Reading an antibody's interface with holo-[acyl-carrier-protein] synthase

The surface to picture first is a patch of helices and the loops joining them, where acidic and basic side chains sit close together with a few greasy ones between them. It belongs to holo-[acyl-carrier-protein] synthase from Zavarzinella, an enzyme that attaches the phosphopantetheine arm to acyl carrier protein. The binder is an antibody Fv whose heavy (VH) and light (VL) variable domains both lie on this patch. All structures and binding outcomes here are computed, not measured; they are plausible, but remain predictions.

Target: MDAVGLGTEIVECARVRAMIDEHAERFLTRVYTPDEVRYCQTRKNSTEHFAAIWAAKEAVFKALRVAGRGGAPWAQIEVEYRDDAPRVKVRGTIRQRMVEAGVGSILLTTAFSRHYATATAVALRAGAG
Starting design, VH and VL: VH: EVKLVESEGGLVQPGSSMKFSCTASGFTSEYSIDAWVRQVPGKGLEWVANINSDGKHTDYLDSLKSRFIISRDNAKNILYLQMSSLKSEDTATYYCARITVSPKRYYWGQGTTLTVSS VL: DIVMTQSQKFMSTSVGDRVSVTCKASQNIDSVLAWYQQKPGQSPKALIYSASKRLSGVPDRFTGSGSGTDFTLTINNVQSEDLAYFCQQYYSSPYTFGGGTKLEIK

The predicted pose of the binder on its target:
Amino acid sequence: MDAVGLGTEIVECARVRAMIDEHAERFLTRVYTPDEVRYCQTRKNSTEHFAAIWAAKEAVFKALRVAGRGGAPWAQIEVEYRDDAPRVKVRGTIRQRMVEAGVGSILLTTAFSRHYATATAVALRAGAG
Amino acid sequence: EVKLVESEGGLVQPGSSMKFSCTASGFTSEYSIDAWVRQVPGKGLEWVANINSDGKHTDYLDSLKSRFIISRDNAKNILYLQMSSLKSEDTATYYCARITVSPKRYYWGQGTTLTVSS
Amino acid sequence: DIVMTQSQKFMSTSVGDRVSVTCKASQNIDSVLAWYQQKPGQSPKALIYSASKRLSGVPDRFTGSGSGTDFTLTINNVQSEDLAYFCQQYYSSPYTFGGGTKLEIK
């Protein structure tokens, strides 16, 4: 399996808290899926978890070479944690972008501290078919 | 506009059980968290328990985990707090609340008083 | 859990005075702090969020300041209905409250 894209991102937790405070559900529905919001709200360090998931979506955009301009379809990337390991599900235009780029899967990792969250995504070439 | 109304409080003896209900009307959201918050006389506010909108994720004040159960009936839009093995220190005014991730979006009931006294 | 401490439980004051209510967090919570007012027989009412931003309809005589661990609510022109004030951190679940500061109006 060859890596064909790599992205990393760092997000300030304070920036995410400010967006949540100012825009509330408007911000949440733009960036997160309902399952992601429920995950973050039920855990300690909820702001850090929100920041980690946003960093993950940015890292995935970078790994797929999608432009990082405003209006990005953030909710088309869903981050799911199983056994504390993040996994990526994609749909819509992001899924189409994966196909166009020859990407078969995306590996993802996240981490956070009190002030920052970071994520790294690796896009893997689809198998020869 | 969210409106929350708690069931009537009461005076009970130590060791008793009691169940509060909170009827909600108005705003519904997959992102809301419902909660019970209490205020012990002479003390501040204290989160008792919370539950997410689908009812699958609950959290409790550690000291109350063994005695208090939060639940919800989404068909009726009712939030419950089942309290067992009540102690005098559980005497408080209990509020139901519907919140999101920011205090700008908290909605509070009027409060209901539980007195646990022999 | 993050402990929120309001060291003064009671403060004596008079109508028209300026008072400062303090709140200390047991760890750095940046500016992720709210202030509440509670009148007798009523549920708490949020006044300030993000440490310094007033909610809609809150008079400008209420001013929040501070970041990190030390926070202050300044109340100018104290009125007879100003009774109890609580801080709350919403940085990390559970979103704990301070013990409250009650104004004794003379």

Numbering simply runs along each chain as shown. On the target, R17, R38, K44 and R114 offer positive charge, D21, E22, E25 and E48 negative charge, and I20, L28 and V37 nonpolar surface. In the starting design, VH Y31 lies among E25, T29, P34 and V37, while the VL tyrosines reach D21, E22, E48 and R114. Each variant below is built on the best design so far and compared with it.

1. Problem: The first variant is VH D54Y/VL Y49T. VH D54 forms a salt bridge with target R38; VL Y49 packs on target D21 and hydrogen-bonds to E22. I'd welcome your opinion on whether this pair pushes the predicted affinity up or down.
Solution: Down, and by a large margin in the prediction. The starting design stays the best so far. The model can't place this variant reliably, so its new contacts are unknown. Losing a negative charge opposite R38 may contribute, but the two substitutions can't be separated.

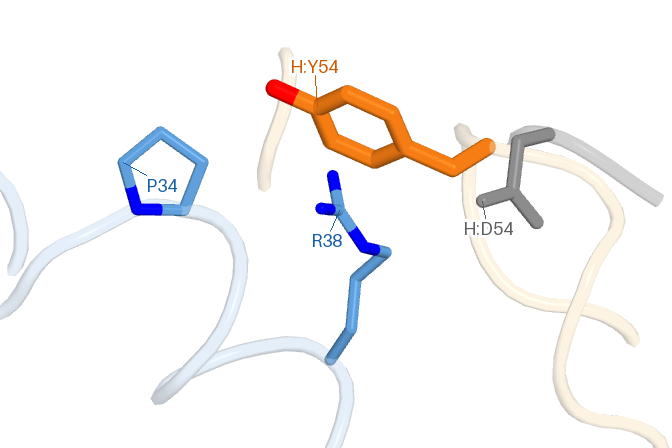
Close-up of VH D54Y with target P34 and R38; the old side chain is gray, the new one orange and the target's residues blue. Here and below, any dashes link polar atoms that lie close in one sampled model; some don't hold up in repeat predictions, and the text doesn't count them.

2. Problem: Next comes VH S102L/VL V32P. VH S102 only grazes target I20 and D21, while VL V32 packs on target R17. What's the effect on predicted binding?
Solution: Negative: the variant is predicted to be worse, and the best design so far is unchanged. Again there is no dependable placement to read contacts from. Proline restricts the backbone, which may disturb the VL loop, though leucine could equally be responsible.

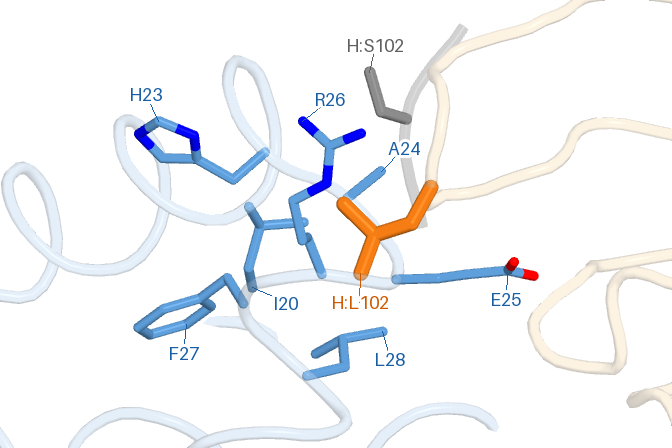
Close-up of VH S102L, laid onto the earlier design's pose, near target I20, E25 and L28.

3. Problem: Consider VL Y90D alone. Y90 packs on target R17 and D21 and also hydrogen-bonds to D21. Report the expected binding outcome relative to the best design so far.
Solution: Likely far worse than the reference, which is kept. The variant's position is too uncertain to list contacts. A likely reason is charge: the substitution removes an aromatic ring and puts an acid near the target's own D21.

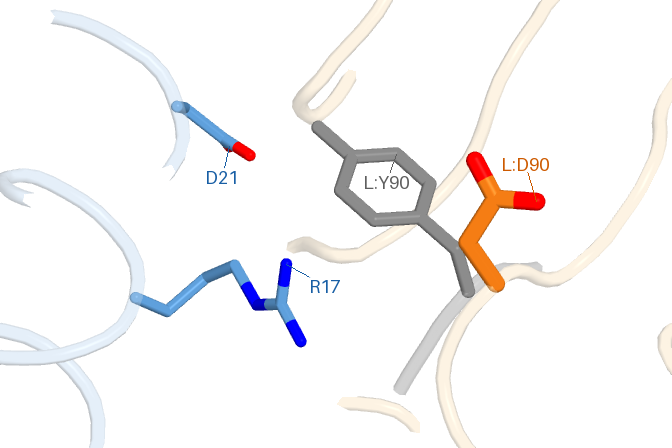
Close-up of VL Y90D, laid onto the earlier design's pose, with target R17 and D21.

4. Problem: Now take VH T100L. T100 makes only slight contact with target E25 and Q41. Would a leucine here hurt how this binder is predicted to stick to the target?
Solution: No, it should help, and greatly. This variant becomes the best design so far. L100 packs on target E25 and L28, and VH Y31 now hydrogen-bonds to the backbone of Y32 and packs on Y32 and T33. Some contacts disappear, including the D54 salt bridge with R38. The gain probably reflects a larger nonpolar side chain meeting L28.

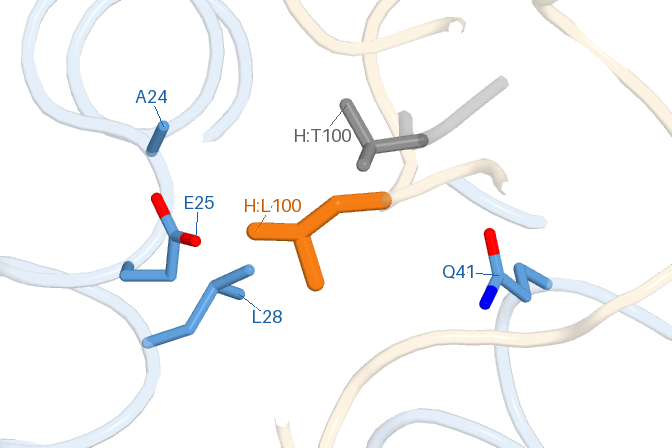
Close-up of VH T100L with target A24, E25, L28 and Q41.

5. Problem: On that design, try VH F27N/S29D. F27 packs on target E25, and S29 touches E25 lightly. Is the pair an upgrade over the best design so far for predicted binding?
Solution: No, it's a steep downgrade in the prediction, so the T100L design is kept. The binder settles in a different pose, with N27 making no steady target contact and D29 packing on R38. An acid at position 29 would be unwelcome near E25, which may explain some of the shift, but the substitutions came together.

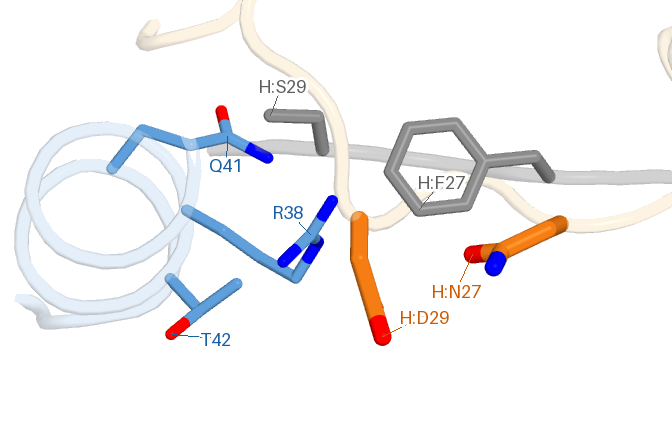
Close-up of VH S29D and F27N, with the old binder laid onto the new pose, near target R38, Q41 and T42.

6. Problem: The next variant is VH N52D/VL S93Y. N52 packs on target R38. S93 hydrogen-bonds to the backbone of Q41, packs on T42 and R43, and shares a backbone-to-backbone hydrogen bond with R43. Does the pair push predicted affinity up or down?
Solution: Up. It is predicted to be better and becomes the best design so far. D52 adds a salt bridge with R38, where opposite charges plausibly help. Y93 keeps the T42 and R43 contacts, while the side chain of VL Y95 takes over the hydrogen bond to Q41's backbone. Neither substitution can yet claim the gain.

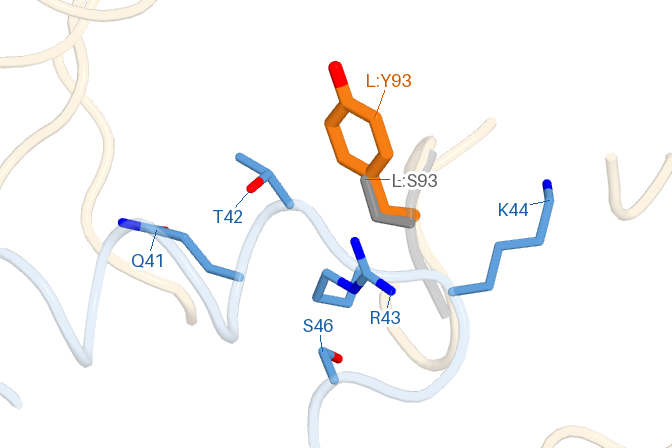
Close-up of VL S93Y with target Q41, T42, R43, K44 and S46.

7. Problem: Take VL I29L/Y90W. I29 is only marginally in contact with target R114; Y90 packs on R17 and D21 and hydrogen-bonds to D21. What is the predicted effect on binding?
Solution: Negative; the variant looks worse and is not carried forward. L29 has no steady contact. W90 keeps only a backbone hydrogen bond to R17, and VH S102 and K104 also lose their hydrogen bonds to D21. Tryptophan is bulkier than tyrosine and lacks its hydroxyl, a possible reason, though I29L is not ruled out.

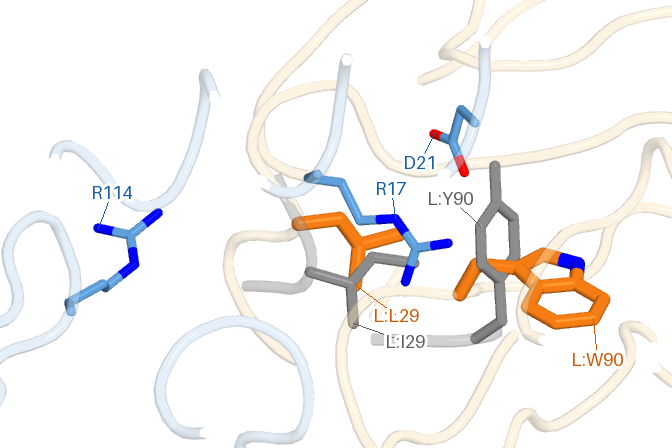
Close-up of VL Y90W and I29L with target R17, D21 and R114.

8. Problem: Consider VL Y91S. Y91 hydrogen-bonds through its backbone to target S46 and through its side chain to E48 and R114. Report the expected outcome relative to the best design so far.
Solution: Likely comparable to the reference, which stays in place. S91 retains the backbone link to S46 but loses the side-chain bonds. Nearby, S92 switches from K44's backbone to N45's, and Y95 packs on S46 but gives up Q41. The contacts don't clearly explain why the loss costs so little.

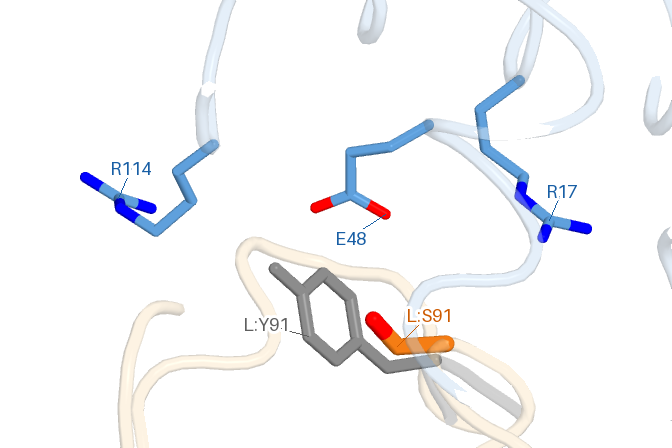
Close-up of VL Y91S with target R17, E48 and R114.

9. Problem: Now VL Y93S returns one position to its starting residue. Y93 packs on target T42 and R43 and shares a backbone-to-backbone hydrogen bond with R43. Would this hurt predicted binding?
Solution: Yes, it's predicted to hurt, so Y93 stays. S93 keeps those contacts and regains a hydrogen bond to Q41's backbone, while Y95 loses its own. The contact list looks nearly balanced, so the smaller side chain's reduced surface is only a tentative reason. With D52 present, Y93 does appear to help.

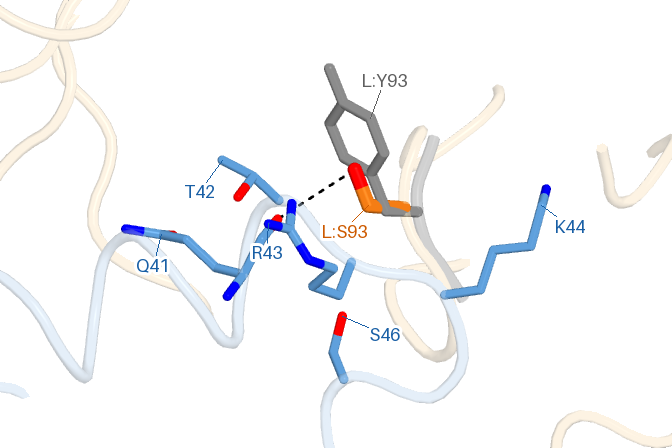
Close-up of VL Y93S with target Q41, T42, R43, K44 and S46.

10. Problem: Next is VL D30N/V32Y. D30 forms a salt bridge with target R114, and V32 packs on R17. Is this pair an upgrade for predicted binding?
Solution: Yes, it's predicted to be an upgrade and becomes the best design so far. N30 hydrogen-bonds to and packs on R114, and Y32 packs on both R17 and T47. On VH, K104 gains a salt bridge with E22 and Y31 reaches L28. The larger aromatic ring at 32 may explain the wider contact, but credit is shared for now.

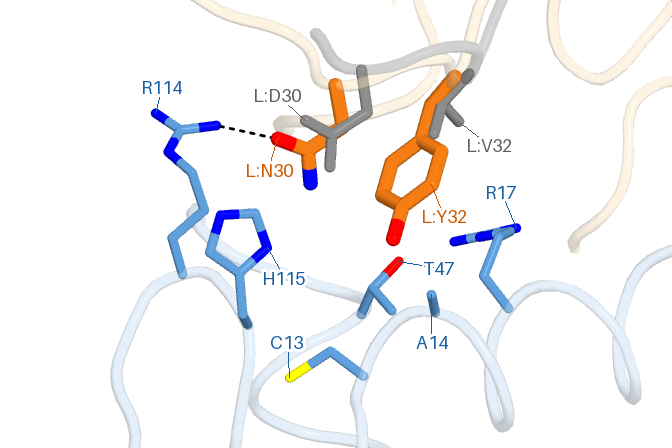
Close-up of VL V32Y and D30N with target C13, A14, R17, T47, R114 and H115.

11. Problem: Try VL Y49G. Y49 packs on target D21 and E22 and hydrogen-bonds to E22. Which way should predicted affinity move?
Solution: Down; the variant is predicted to be worse, and Y49 is kept. G49 has no steady contact with the target, and VH K104 trades its salt bridge with E22 for a hydrogen bond to that residue's backbone. Glycine has no side chain to replace what tyrosine supplied, which probably matters here.

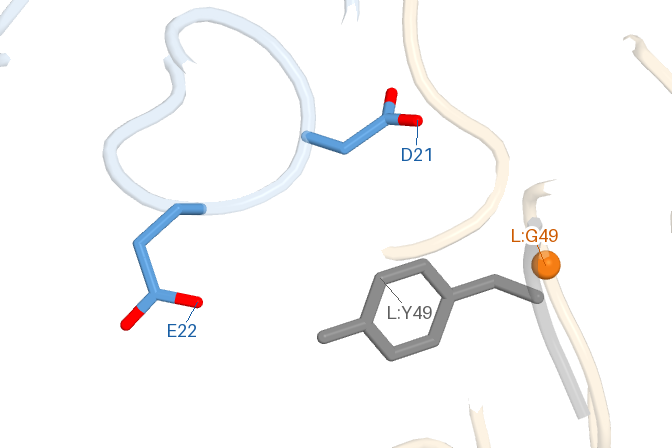
Close-up of VL Y49G with target D21 and E22.

12. Problem: Return to VH position 27 with F27L. F27 is now at the edge of contact with target E25. What's the predicted effect on binding?
Solution: Neutral. The variant scarcely differs from the best design so far, which is retained. L27 makes no steady contact with the target. Since F27 contributed little contact, swapping one nonpolar side chain for another probably changes little.

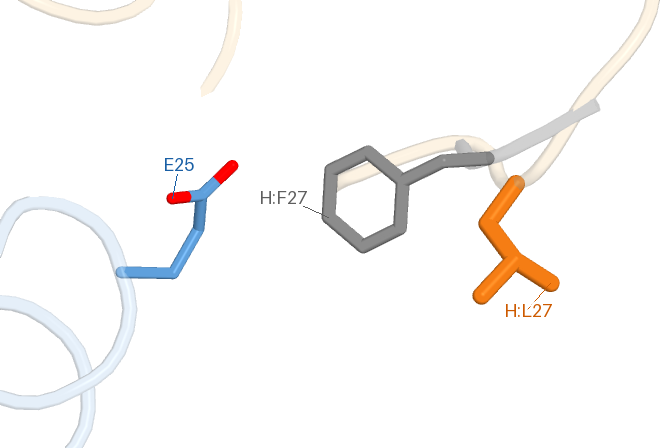
Close-up of VH F27L with target E25.

13. Problem: Consider VL Y32D/S92P. Y32 packs on target R17 and T47; S92 has slight contact with K44 and N45. Report the expected outcome relative to the best design so far.
Solution: Likely far worse than the reference, which remains. D32 does form a salt bridge with R17, and P92 packs on K44, but contact with T47 is gone, as are VH K104's salt bridge with E22 and the packing of VH Y31 and V101 on L28. Losing the aromatic ring may outweigh the new charge pair, though P92 could share the blame.

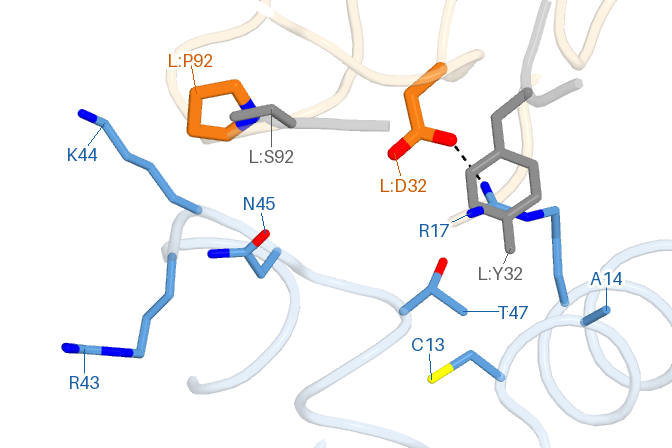
Close-up of VL Y32D and S92P with target R17, K44, N45 and T47.

14. Problem: Now VH V101L/VL S92N. V101 packs on target I20, L28 and F50, and S92 lightly touches K44 and N45. Would this pair hurt predicted binding?
Solution: Yes, it's predicted to be worse, and it is set aside. Yet L101 keeps its packing, adds Q41 and gains a backbone hydrogen bond to R17, while N92 packs on K44 and hydrogen-bonds to N45's backbone. Elsewhere, VH Y31 loses T33 and its bond to Y32's backbone. The contacts don't settle the cause.

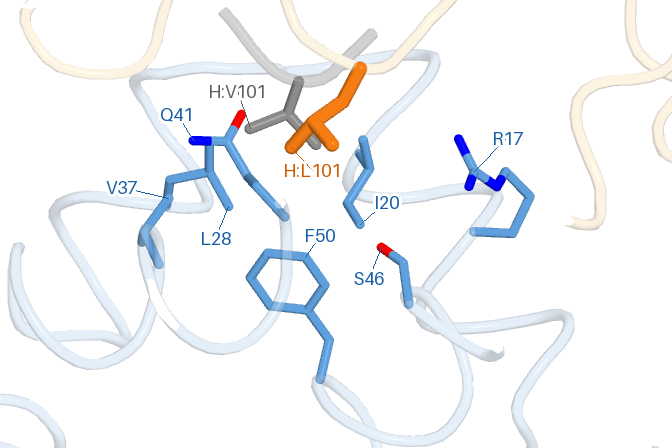
Close-up of VH V101L with target R17, I20, L28, V37, Q41, S46 and F50.

15. Problem: Take VL Y32V, with N30 left in place. Y32 packs on target R17 and T47. Is valine an upgrade for predicted binding?
Solution: No, it's a predicted downgrade, and Y32 stays. V32 still packs on R17 but no longer on T47, and the side chains of VL N28 and N30 lose their hydrogen bonds to R114. Valine's smaller size is a likely reason. This isolates position 32: with N30 present, tyrosine is favored.

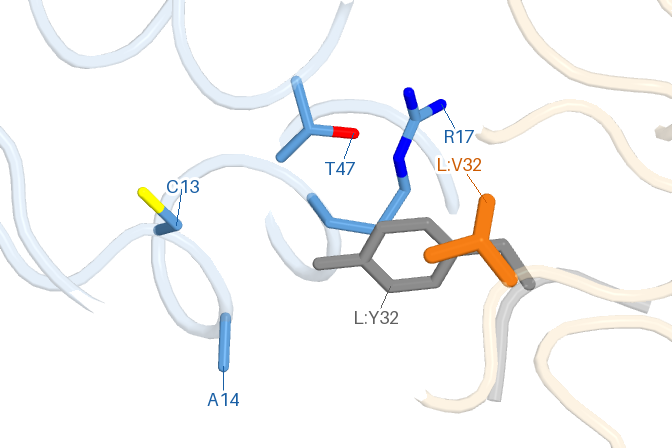
Close-up of VL Y32V with target C13, A14, R17 and T47.

16. Problem: Consider VL Y95D. Y95 hydrogen-bonds to the backbone of target Q41 and to S46. Does this substitution push predicted affinity up or down?
Solution: Down, by a large margin in the prediction, so it is not adopted. D95 makes no steady contact with the target. VH Y31 loses its bond to Y32's backbone, and L100 no longer packs on E25. Aspartate is smaller and has no aromatic ring, so it probably can't fill tyrosine's role.

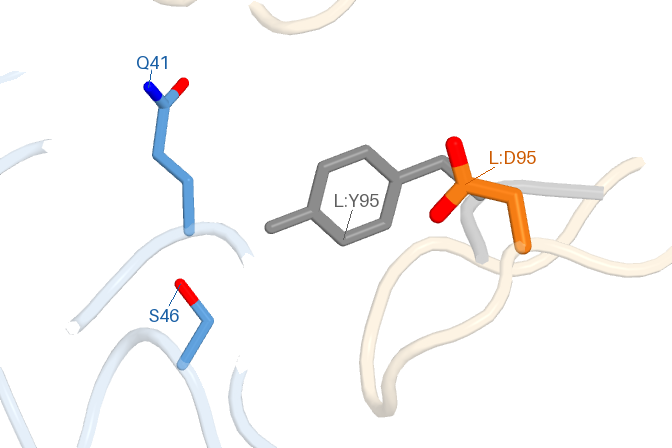
Close-up of VL Y95D with target Q41 and S46.

The best design overall is therefore the one from paragraph 10, carrying VH N52D/T100L and VL D30N/V32Y/S93Y. It is predicted to bind far better than the starting design.

Final design, VH and VL: VH: EVKLVESEGGLVQPGSSMKFSCTASGFTSEYSIDAWVRQVPGKGLEWVANIDSDGKHTDYLDSLKSRFIISRDNAKNILYLQMSSLKSEDTATYYCARILVSPKRYYWGQGTTLTVSS VL: DIVMTQSQKFMSTSVGDRVSVTCKASQNINSYLAWYQQKPGQSPKALIYSASKRLSGVPDRFTGSGSGTDFTLTINNVQSEDLAYFCQQYYSYPYTFGGGTKLEIK

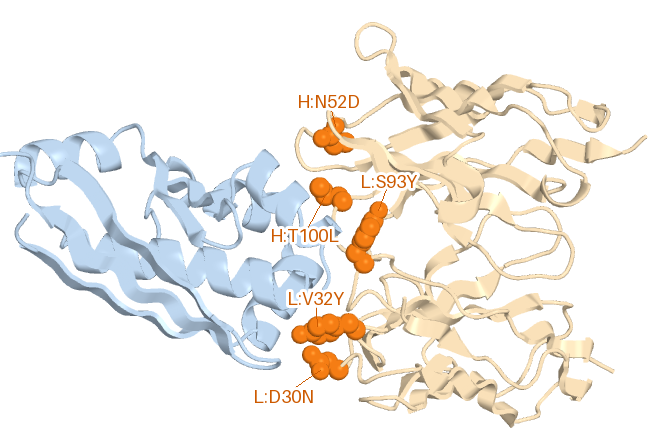
The whole final complex, with the target pale blue, the binder pale orange and the side chains that differ from the start as orange spheres.

What does this target want from a binder? The predictions favor a nonpolar side chain at VH 100, where leucine meets L28; that single substitution gave a large gain. They also favor tyrosines along VL: Y32 over R17 and T47, Y49 by D21 and E22, Y90 by R17 and D21, Y93 on T42 and R43, and Y95 at Q41 and S46. Single substitutions support each of these, although tryptophan at 90 was tried only alongside I29L.

Acids seem to suit the ground facing R38, where VH D52 and D54 form salt bridges in the final model, but neither was tested alone. The same goes for VL N30 beside R114. Aspartate is best avoided at VL 90 and 95, and probably at VL 32 and VH 29, where it came with a second change. VH 27 and VL 91 look more forgiving, since F27L and Y91S were each predicted to be neutral. The broader lesson is to match charge where the target offers it, and to keep large aromatic side chains where they already fit.